# Side-chain choices in a minibinder against MraZ

The starting design is a helical, 93-residue minibinder set against the transcriptional regulator MraZ from Yersinia pestis bv. Antiqua. All structures and changes in binding described here come from computation, not experiment.

Target sequence: MFRGATMVNLDSKGRLAVPTRYRESLNEESQGQMVCTIDLHQPCLLLYPLPEWEIIEQKLSRLSSMNPAERRVQRLLLGHASECQMDGAGRLLIAGTLRQHAGLNKEVMLVGQFNKFELWDEQTWYQQVKDDIDAEQSTQEPLSERLQGLSL

Starting design: MSYRARIAARFYEHVRKDPSLSESRILLKILVALFFQARGIVLPDEEISRFADLILEGMANGLTEEEFARRVVEAGLSTPEQDAEDLAAARSQ

The predicted pose of the binder on its target:
């Protein structure tokens, strides 16, 4: 289970080193095989271990290609999906088109999200943190059914 | 230049690029804590507060990233002992 945020540097070739605390589980779970794609709604990338990505692919394969919205989701997630392999130094190459989509600079946040990661430009990440805090403090929207039952 | 001062100055530059990150002291303290934590450094609340106040001072005086780093050292918020601990923590990530 992945959680918390760690800053990682993106080198001039577009590689980042996975934090050492994750490398053993990623090697055991997927032999270092990962898939990176765009997020549908946020200016970040999604990074999955291959077995977790295969679950997502199965869900996407059940969408109708005759439904324009569902076909668009397939194009965005599958069409931008890039396989990447963690090397012997624990590094992943992030494709240039994906780095451009998320606006990644040298300082990148690797954010754990249960079974996957998000990759954010660090400047953008702190703006997102500010916006999330502002929204939580100012929003009067009704809580979802699941949030209503959540005890913190 | 000291390791902790370089980290603090990097965050100061993020604030210079987006001053809305410093519009409340409470928000700025949260972000200071998060920035250091992402680099393996857990700061006590007193130091978080001192960094936040120093960032507000730097913004008010228009300091550059390099000038801010010097101010951190002058304020005693970056010492050789702290740098050794911080480097060890970063390596254990």
């Amino acid at each position: 289970m992945f959680r918390g945020a760690t800053m990682v540097n993106l080198d001039s070739k577009g590689r980042l080193a996975v934090p050492t605390r994750y490398r053993e589980s990623l090697n055991e779970e997927s032999q270092g095989q990962m898939v990176c794609t765009i997020d549908l709604h946020q200016p970040c990338l999604l990074l999955y271990p291959l077995p977790e990505w295969e679950i997502i692919e199965q869900k996407l394969s059940r969408l109708s290609s005759m439904n324009p919205a569902e076909r668009r989701v397939q194009r965005l997630l599958l069409g931008h999906a890039s396989e990447c392999q963690m090397d012997g130094a624990g590094r992943l190459l992030i494709a240039g088109t994906l780095r451009q989509h998320a606006g990644l600079n040298k300082e990148v946040m690797l954010v754990g999200q249960f079974n996957k990661f998000e990759l954010w430009d660090e400047q953008t990440w702190y703006q997102q943190v500010k916006d999330d805090i502002d929204a939580e403090q100012s929003t009067q929207e009704p809580l979802s059914e699941r949030l209503q039952g959540l005890s913190l | 230049m000291s390791y902790r001062a370089r980290i603090a100055a990097r965050f100061y530059e993020h604030v210079r690029k987006d001053p809305s990150l410093s519009e409340s002291r409470i928000l700025l303290k949260i972000l200071v804590a998060l920035f250091f934590q992402a680099r393996g450094i857990v700061l006590p609340d007193e130091e978080i507060s001192r960094f936040a106040d120093l960032i507000l001072e730097g913004m008010a005086n228009g300091l550059t990233e390099e000038e801010f780093a010097r101010r951190v050292v002058e304020a005693g918020l970056s010492t050789p002992e702290q740098d050794a601990e911080d480097l060890a923590a970063a390596r254990s990530q």

The binder's first three helices lie against the target helix carrying Glu122, Gln123, Tyr126 and Lys130. Binder Arg10, Ala38 and Arg39 reach target strands at Thr6, Met7, Glu107 and Met109, and the binder's last residue, Gln93, makes a backbone hydrogen bond with target Thr20.

Each mutant is built on the parent sequence, the best design so far, and compared with it. Residues belong to the binder unless marked as the target's.

## Leucine 27 to threonine, alanine 38 to serine, serine 92 to arginine

What do two hydroxyls in helix 3 and an arginine near the tail do?

Together they are predicted to improve binding slightly, and this becomes the parent sequence. Thr27 still rests against target Lys130, Ser38 keeps the backbone bond to target Met7, and Arg92 adds a backbone hydrogen bond with target Thr20. Phe11 and His14 also gain contact with target Tyr126. No single mutation can take the credit.

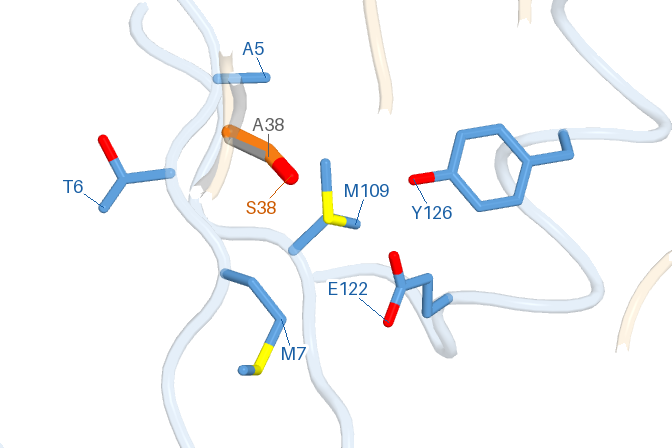
Alanine 38 to serine near target Thr6, Met7 and Met109, with the old side chain gray, the new one orange and target residues blue. Throughout, dashed lines are the polar contacts of just the one model drawn; the text goes by what most predictions agree on, which may be fewer bonds.

## Serine 38 to isoleucine, glutamine 93 to leucine

What if these two polar residues become hydrophobic?

A far weaker binder is expected. Ile38 touches target Met109 and Trp125 but loses the backbone bond to target Met7, while Leu93 gives up the bonds to target Thr20. Arg39 also loses its salt bridge to target Glu107. The branched isoleucine may push the binder off the strand.

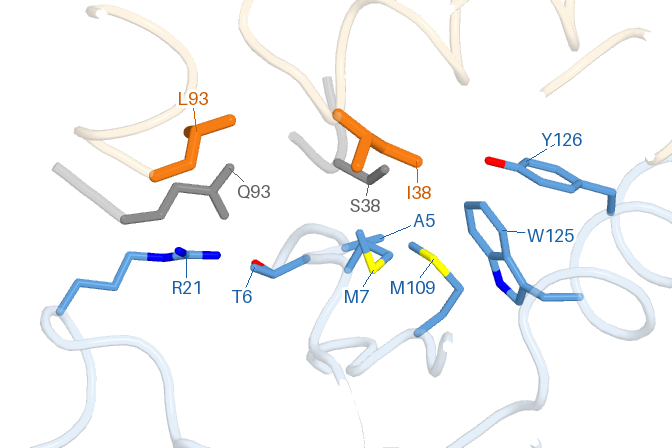
Serine 38 to isoleucine and glutamine 93 to leucine, with target Met7, Arg21, Met109 and Trp125.

## Phenylalanine 11 to arginine, histidine 14 to phenylalanine, phenylalanine 35 to alanine

How does rearranging the rings of helices 1 and 3 turn out?

It is predicted to impair binding greatly. Arg11 gains a salt bridge to target Glu122, but Phe14 cannot make histidine's hydrogen bonds to target Glu107 and Gln123, and Ala35 loses steady contact. Their separate effects cannot be told apart here.

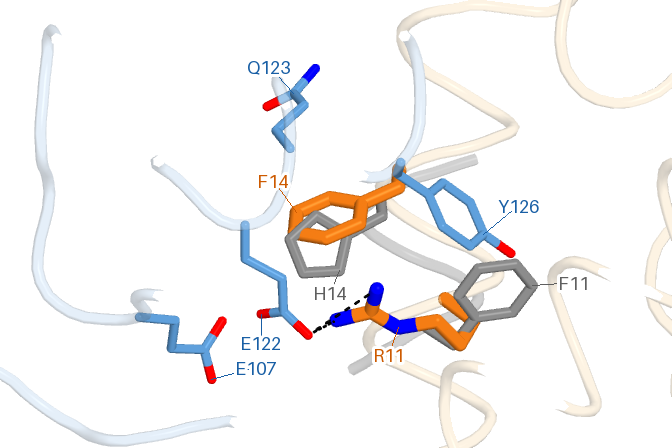
Histidine 14 to phenylalanine and phenylalanine 11 to arginine, with target Glu107, Glu122, Gln123 and Tyr126.

## Serine 20 to aspartate

Does a negative charge suit helix 2 here?

The mutant is expected to be a weaker binder. Like serine, Asp20 lies against target Lys130, with no salt bridge forming, and Phe11 and His14 lose touch with target Tyr126. The carboxylate may shed water without enough compensation.

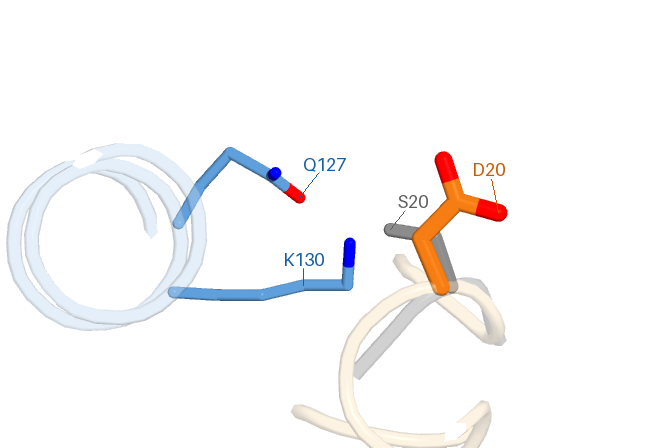
Serine 20 to aspartate beside target Gln127 and Lys130.

## Leucine 21 to tyrosine, threonine 27 to glutamine, phenylalanine 35 to lysine

What comes of new polar groups along helices 2 and 3?

Predicted binding falls sharply. Gln27 hydrogen-bonds to target Asp134 and Lys35 pairs with target Glu122, but Tyr21 loses leucine's contact with target Lys130, and His14 its bond to target Glu107. The new polar contacts apparently do not repay the disturbance.

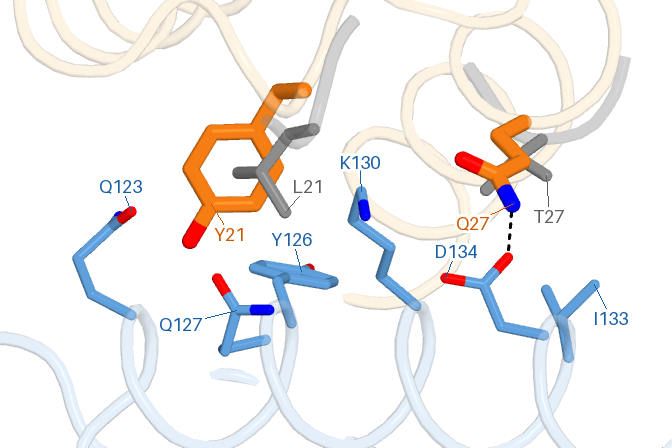
Leucine 21 to tyrosine and threonine 27 to glutamine, with target Tyr126, Lys130 and Asp134.

## Leucine 21 to tyrosine, glutamate 23 to glycine, glutamine 93 to tyrosine

How does tyrosine 21 fare in different company?

This mutant is also expected to be much weaker. Tyr21 hydrogen-bonds to target Gln123 and Gln127, and Tyr93 to the backbone of target Ala5. However, Gly23 removes the salt bridge to target Lys130 and may loosen helix 2, while His14 again loses target Glu107.

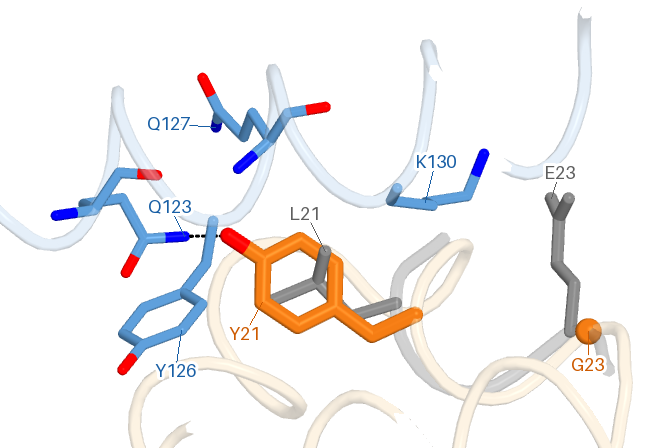
Leucine 21 to tyrosine and glutamate 23 to glycine, with target Gln123, Gln127 and Lys130.

## Arginine 92 to serine

What happens when helix 6 regains its serine?

Predicted binding is essentially unchanged, and the parent sequence keeps Arg92. Ser92 loses the backbone hydrogen bond with target Thr20 at little apparent cost, suggesting that the earlier slight gain owes more to position 27 or 38.

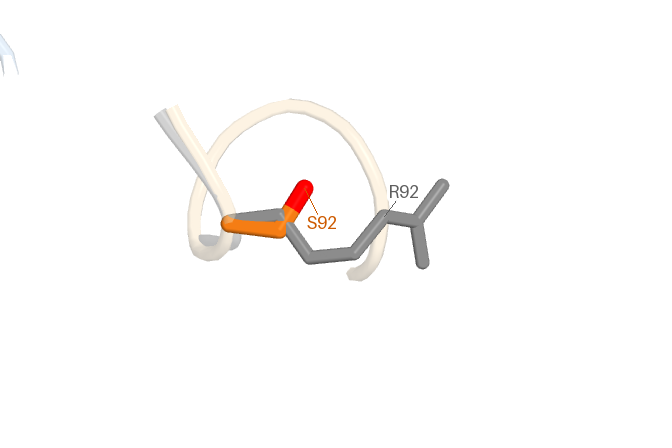
Arginine 92 to serine, with no target residue near enough to draw.

## Arginine 39 to lysine

Are the two positive side chains interchangeable in helix 3?

No, the swap is predicted to impair binding. Lys39 still touches target Met7 but loses the salt bridges to target Glu107 and Glu122. Arginine's broad guanidinium group can probably span both acids in a way that lysine's single amine cannot.

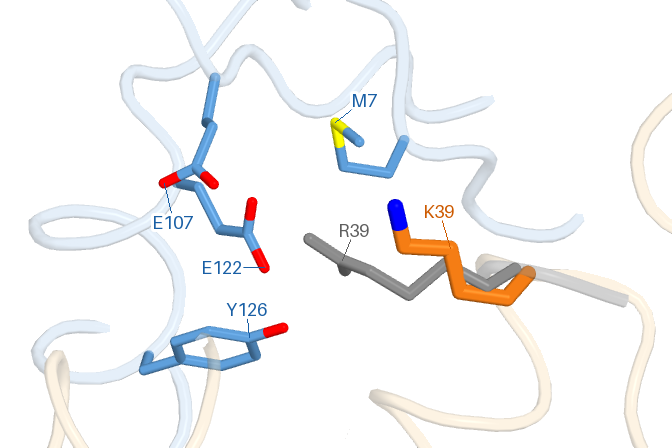
Arginine 39 to lysine among target Met7, Glu107 and Glu122.

## Lysine 17 to arginine, isoleucine 26 to lysine

What about arginine in helix 1 with lysine in helix 3?

The pair is predicted to improve binding, and both enter the parent sequence. Arg17 leans on target Gln123 as lysine does, and position 26 has no lasting target contact in either form. The contacts do not explain the gain.

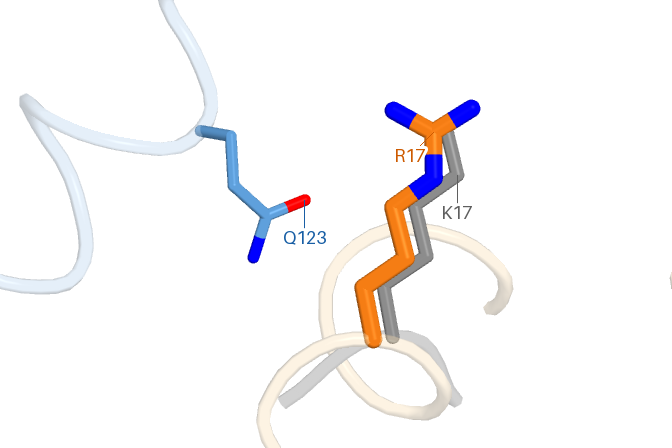
Lysine 17 to arginine beside target Gln123.

## Histidine 14 to methionine, alanine 88 to arginine

Do longer, flexible side chains in helices 1 and 6 matter?

Binding is expected to stay about level, and neither mutation is kept. Met14 loses the side-chain hydrogen bonds to target Glu107 and Gln123 but preserves histidine's packing, while Arg88 makes no steady contact. A new bond from Arg17 to target Gln123 may compensate.

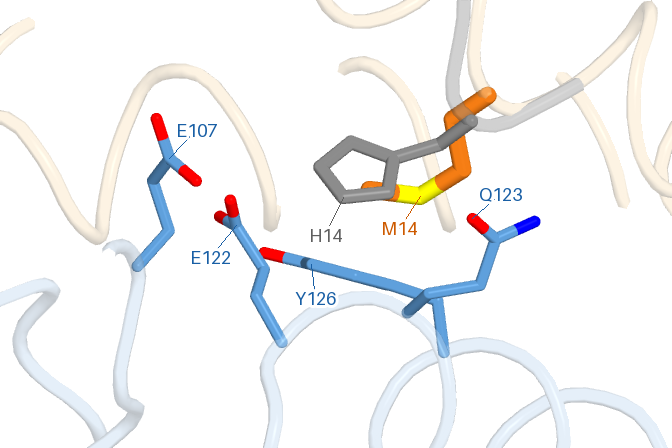
Histidine 14 to methionine among target Glu107, Glu122, Gln123 and Tyr126.

## Phenylalanine 11 to tyrosine, serine 20 to aspartate, threonine 27 to leucine

What follows from one mutation in each of the first three helices?

A large loss of binding is predicted. Tyr11 still meets target Tyr126, and Asp20 and Leu27 still meet target Lys130, but His14 and Leu21 each lose a packing contact. Asp20, unfavorable alone, plausibly contributes.

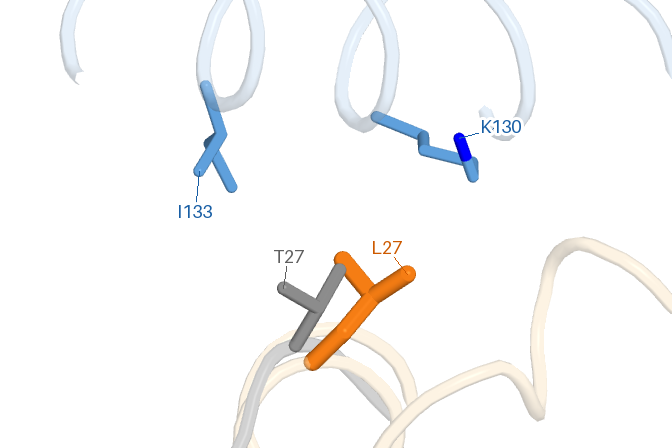
Threonine 27 to leucine near target Lys130 and Ile133.

## Phenylalanine 35 to alanine

What does removing this helix 3 ring do by itself?

The mutant is expected to be a stronger binder and becomes the parent sequence. Ala35 only grazes target Tyr126, where the ring packs in the previous design. Meanwhile Leu21, Leu31 and Leu34 gain contacts with target Gln127, Tyr126 and Val129, respectively, perhaps because the helices can settle closer. The earlier loss in a mutant containing Ala35 thus probably involves its mutations at 11 and 14.

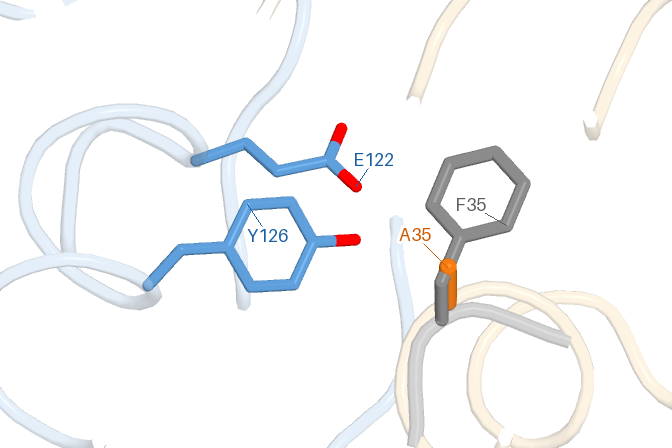
Phenylalanine 35 to alanine beside target Glu122 and Tyr126.

## Phenylalanine 11 to leucine, aspartate 18 to serine

How do smaller residues fare in helix 1 and the following loop?

Little change in binding is predicted, so the parent sequence stands. Leu11 keeps the contact with target Tyr126, and Ser18 the hydrogen bond to target Gln127, though not aspartate's packing. Each seems to preserve its position's main role.

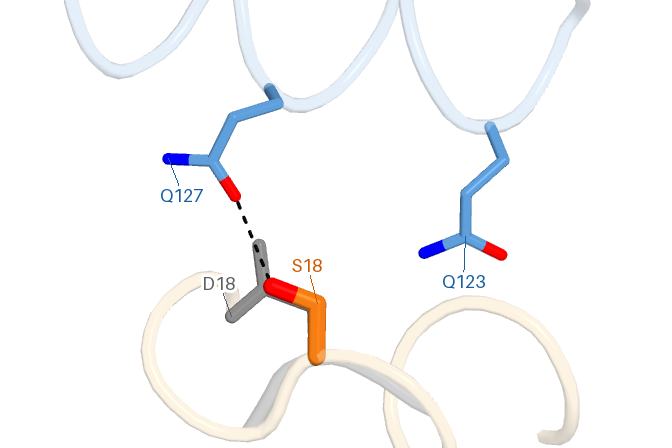
Aspartate 18 to serine near target Gln123 and Gln127.

## Histidine 14 to methionine, alanine 35 to phenylalanine, proline 44 to serine

What if the ring returns alongside methionine and a loop mutation?

The combination is predicted to impair binding. Phe35 presses against target Glu122 and Tyr126, position 44 remains without steady contact, and both Met14 and Arg10 lack the parent's bonds to target Glu107. The result fits a preference for alanine at 35 without isolating it.

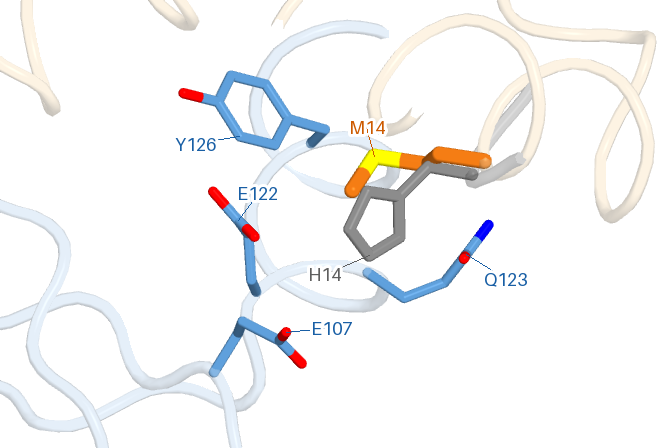
Histidine 14 to methionine, with target Glu107, Glu122, Gln123 and Tyr126.

## Aspartate 18 to arginine, leucine 21 to isoleucine, glutamine 93 to tryptophan

What is the effect of reshaping the first loop, helix 2 and the tail?

A weaker binder is expected. Arg18 loses the hydrogen bond to target Gln127, and Trp93 trades bonds with target Thr20 for bonds with target Thr6 and Arg21. Ile21 only brushes target Tyr126, Gln127 and Lys130, perhaps because it branches closer to the backbone than leucine.

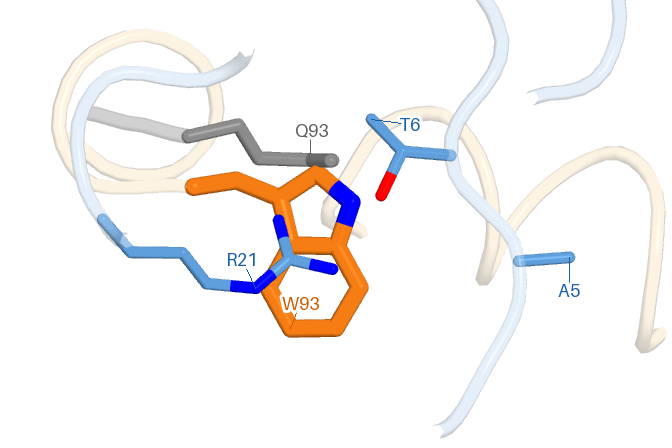
Glutamine 93 to tryptophan near target Ala5, Thr6 and Arg21.

## Leucine 31 to isoleucine

Does the branch point matter in helix 3?

Here predicted binding hardly moves, and leucine stays. Ile31 holds target Tyr126 but lets go of target Val129, while Glu23 loses its salt bridge. Closer contact between Ala35 and target Tyr126 may offset this.

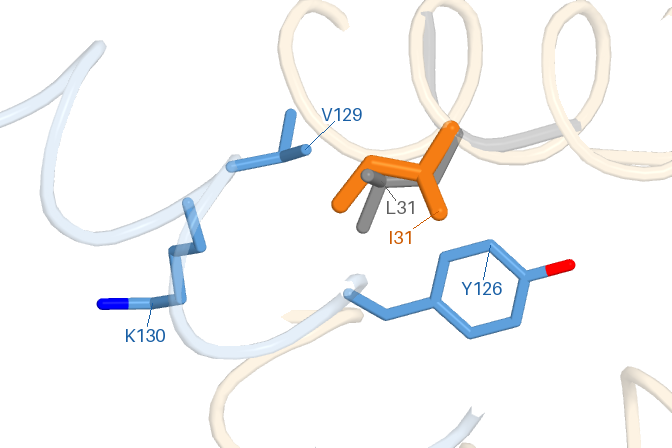
Leucine 31 to isoleucine beside target Tyr126, Val129 and Lys130.

## Arginine 17 to asparagine, glutamine 93 to phenylalanine

What do an amide in helix 1 and a terminal ring bring?

The mutant is expected to bind about as well as the parent sequence and is not carried forward. Asn17 replaces packing against target Gln123 with a hydrogen bond. Phe93 leaves target Thr20 for target Arg21, suggesting that the tail has alternative placements.

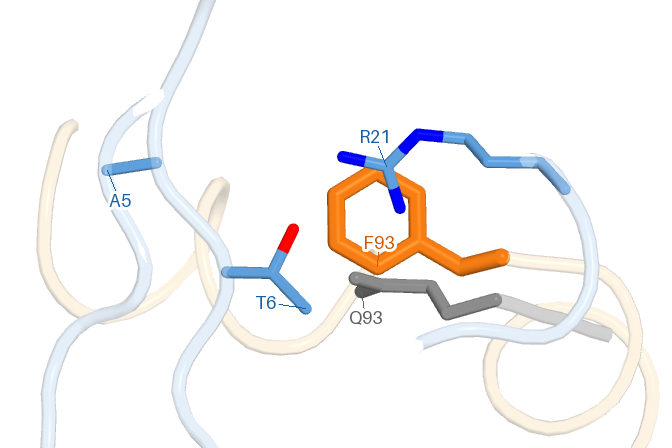
Glutamine 93 to phenylalanine near target Ala5, Thr6 and Arg21.

## Histidine 14 to asparagine, leucine 21 to tryptophan

What if position 14 shrinks while position 21 grows?

This is predicted to impair binding severely. Asn14 loses histidine's hydrogen bonds and scarcely reaches the target. Trp21 bonds to target Gln127 but leaves target Lys130, and Asp18 loses its hold on target Gln127. Lost reach, added bulk or both could be responsible.

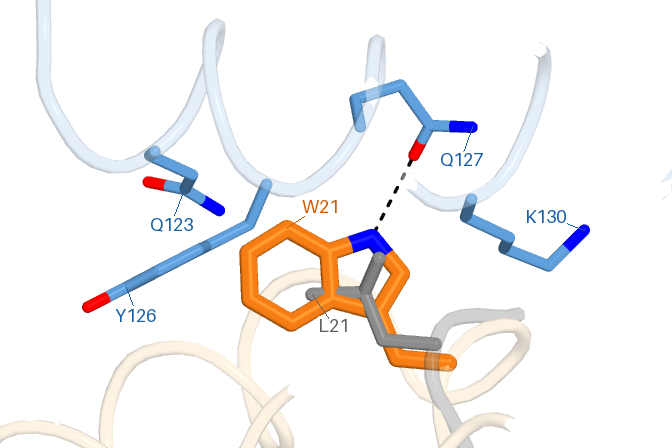
Leucine 21 to tryptophan among target Gln123, Tyr126, Gln127 and Lys130.

## The resulting design

Which sequence ranks highest?

It combines lysine 17 to arginine, isoleucine 26 to lysine, leucine 27 to threonine, phenylalanine 35 to alanine, alanine 38 to serine and serine 92 to arginine. It is expected to be a far stronger binder than the start, and its interface is modelled with confidence.

Final design: MSYRARIAARFYEHVRRDPSLSESRKTLKILVALAFQSRGIVLPDEEISRFADLILEGMANGLTEEEFARRVVEAGLSTPEQDAEDLAAARRQ

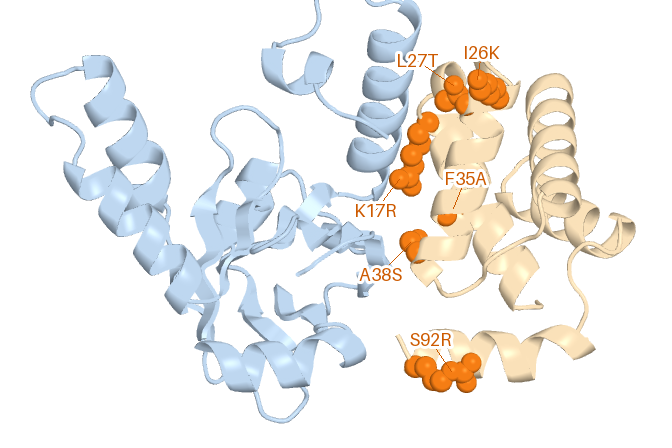
The final complex, with the target pale blue, the binder pale orange and side chains that differ from the start as orange spheres.

## What MraZ wants from a binder

What do the predictions favor?

They favor close packing along the target helix from Glu122 to Ile133, with leucines at binder positions 21, 31 and 34 and a small alanine at 35. Isoleucine is tolerated at 31. His14 supplies packing and hydrogen bonds, and methionine can stand in for it in one combination. Arginines at 10 and 39 meet target Glu107, with Arg39 also reaching target Glu122, and a small residue at 38 preserves the backbone bond to target Met7. Positions 11, 17, 18, 92 and 93 allow some variation.

The predictions disfavor aspartate at 20, phenylalanine at 35 and lysine at 39. Every mutant that replaces Leu21, or puts isoleucine at 38, is also expected to be weaker, although each carries other mutations. Extra polar contacts seem to offer little when they come at the expense of the existing fit.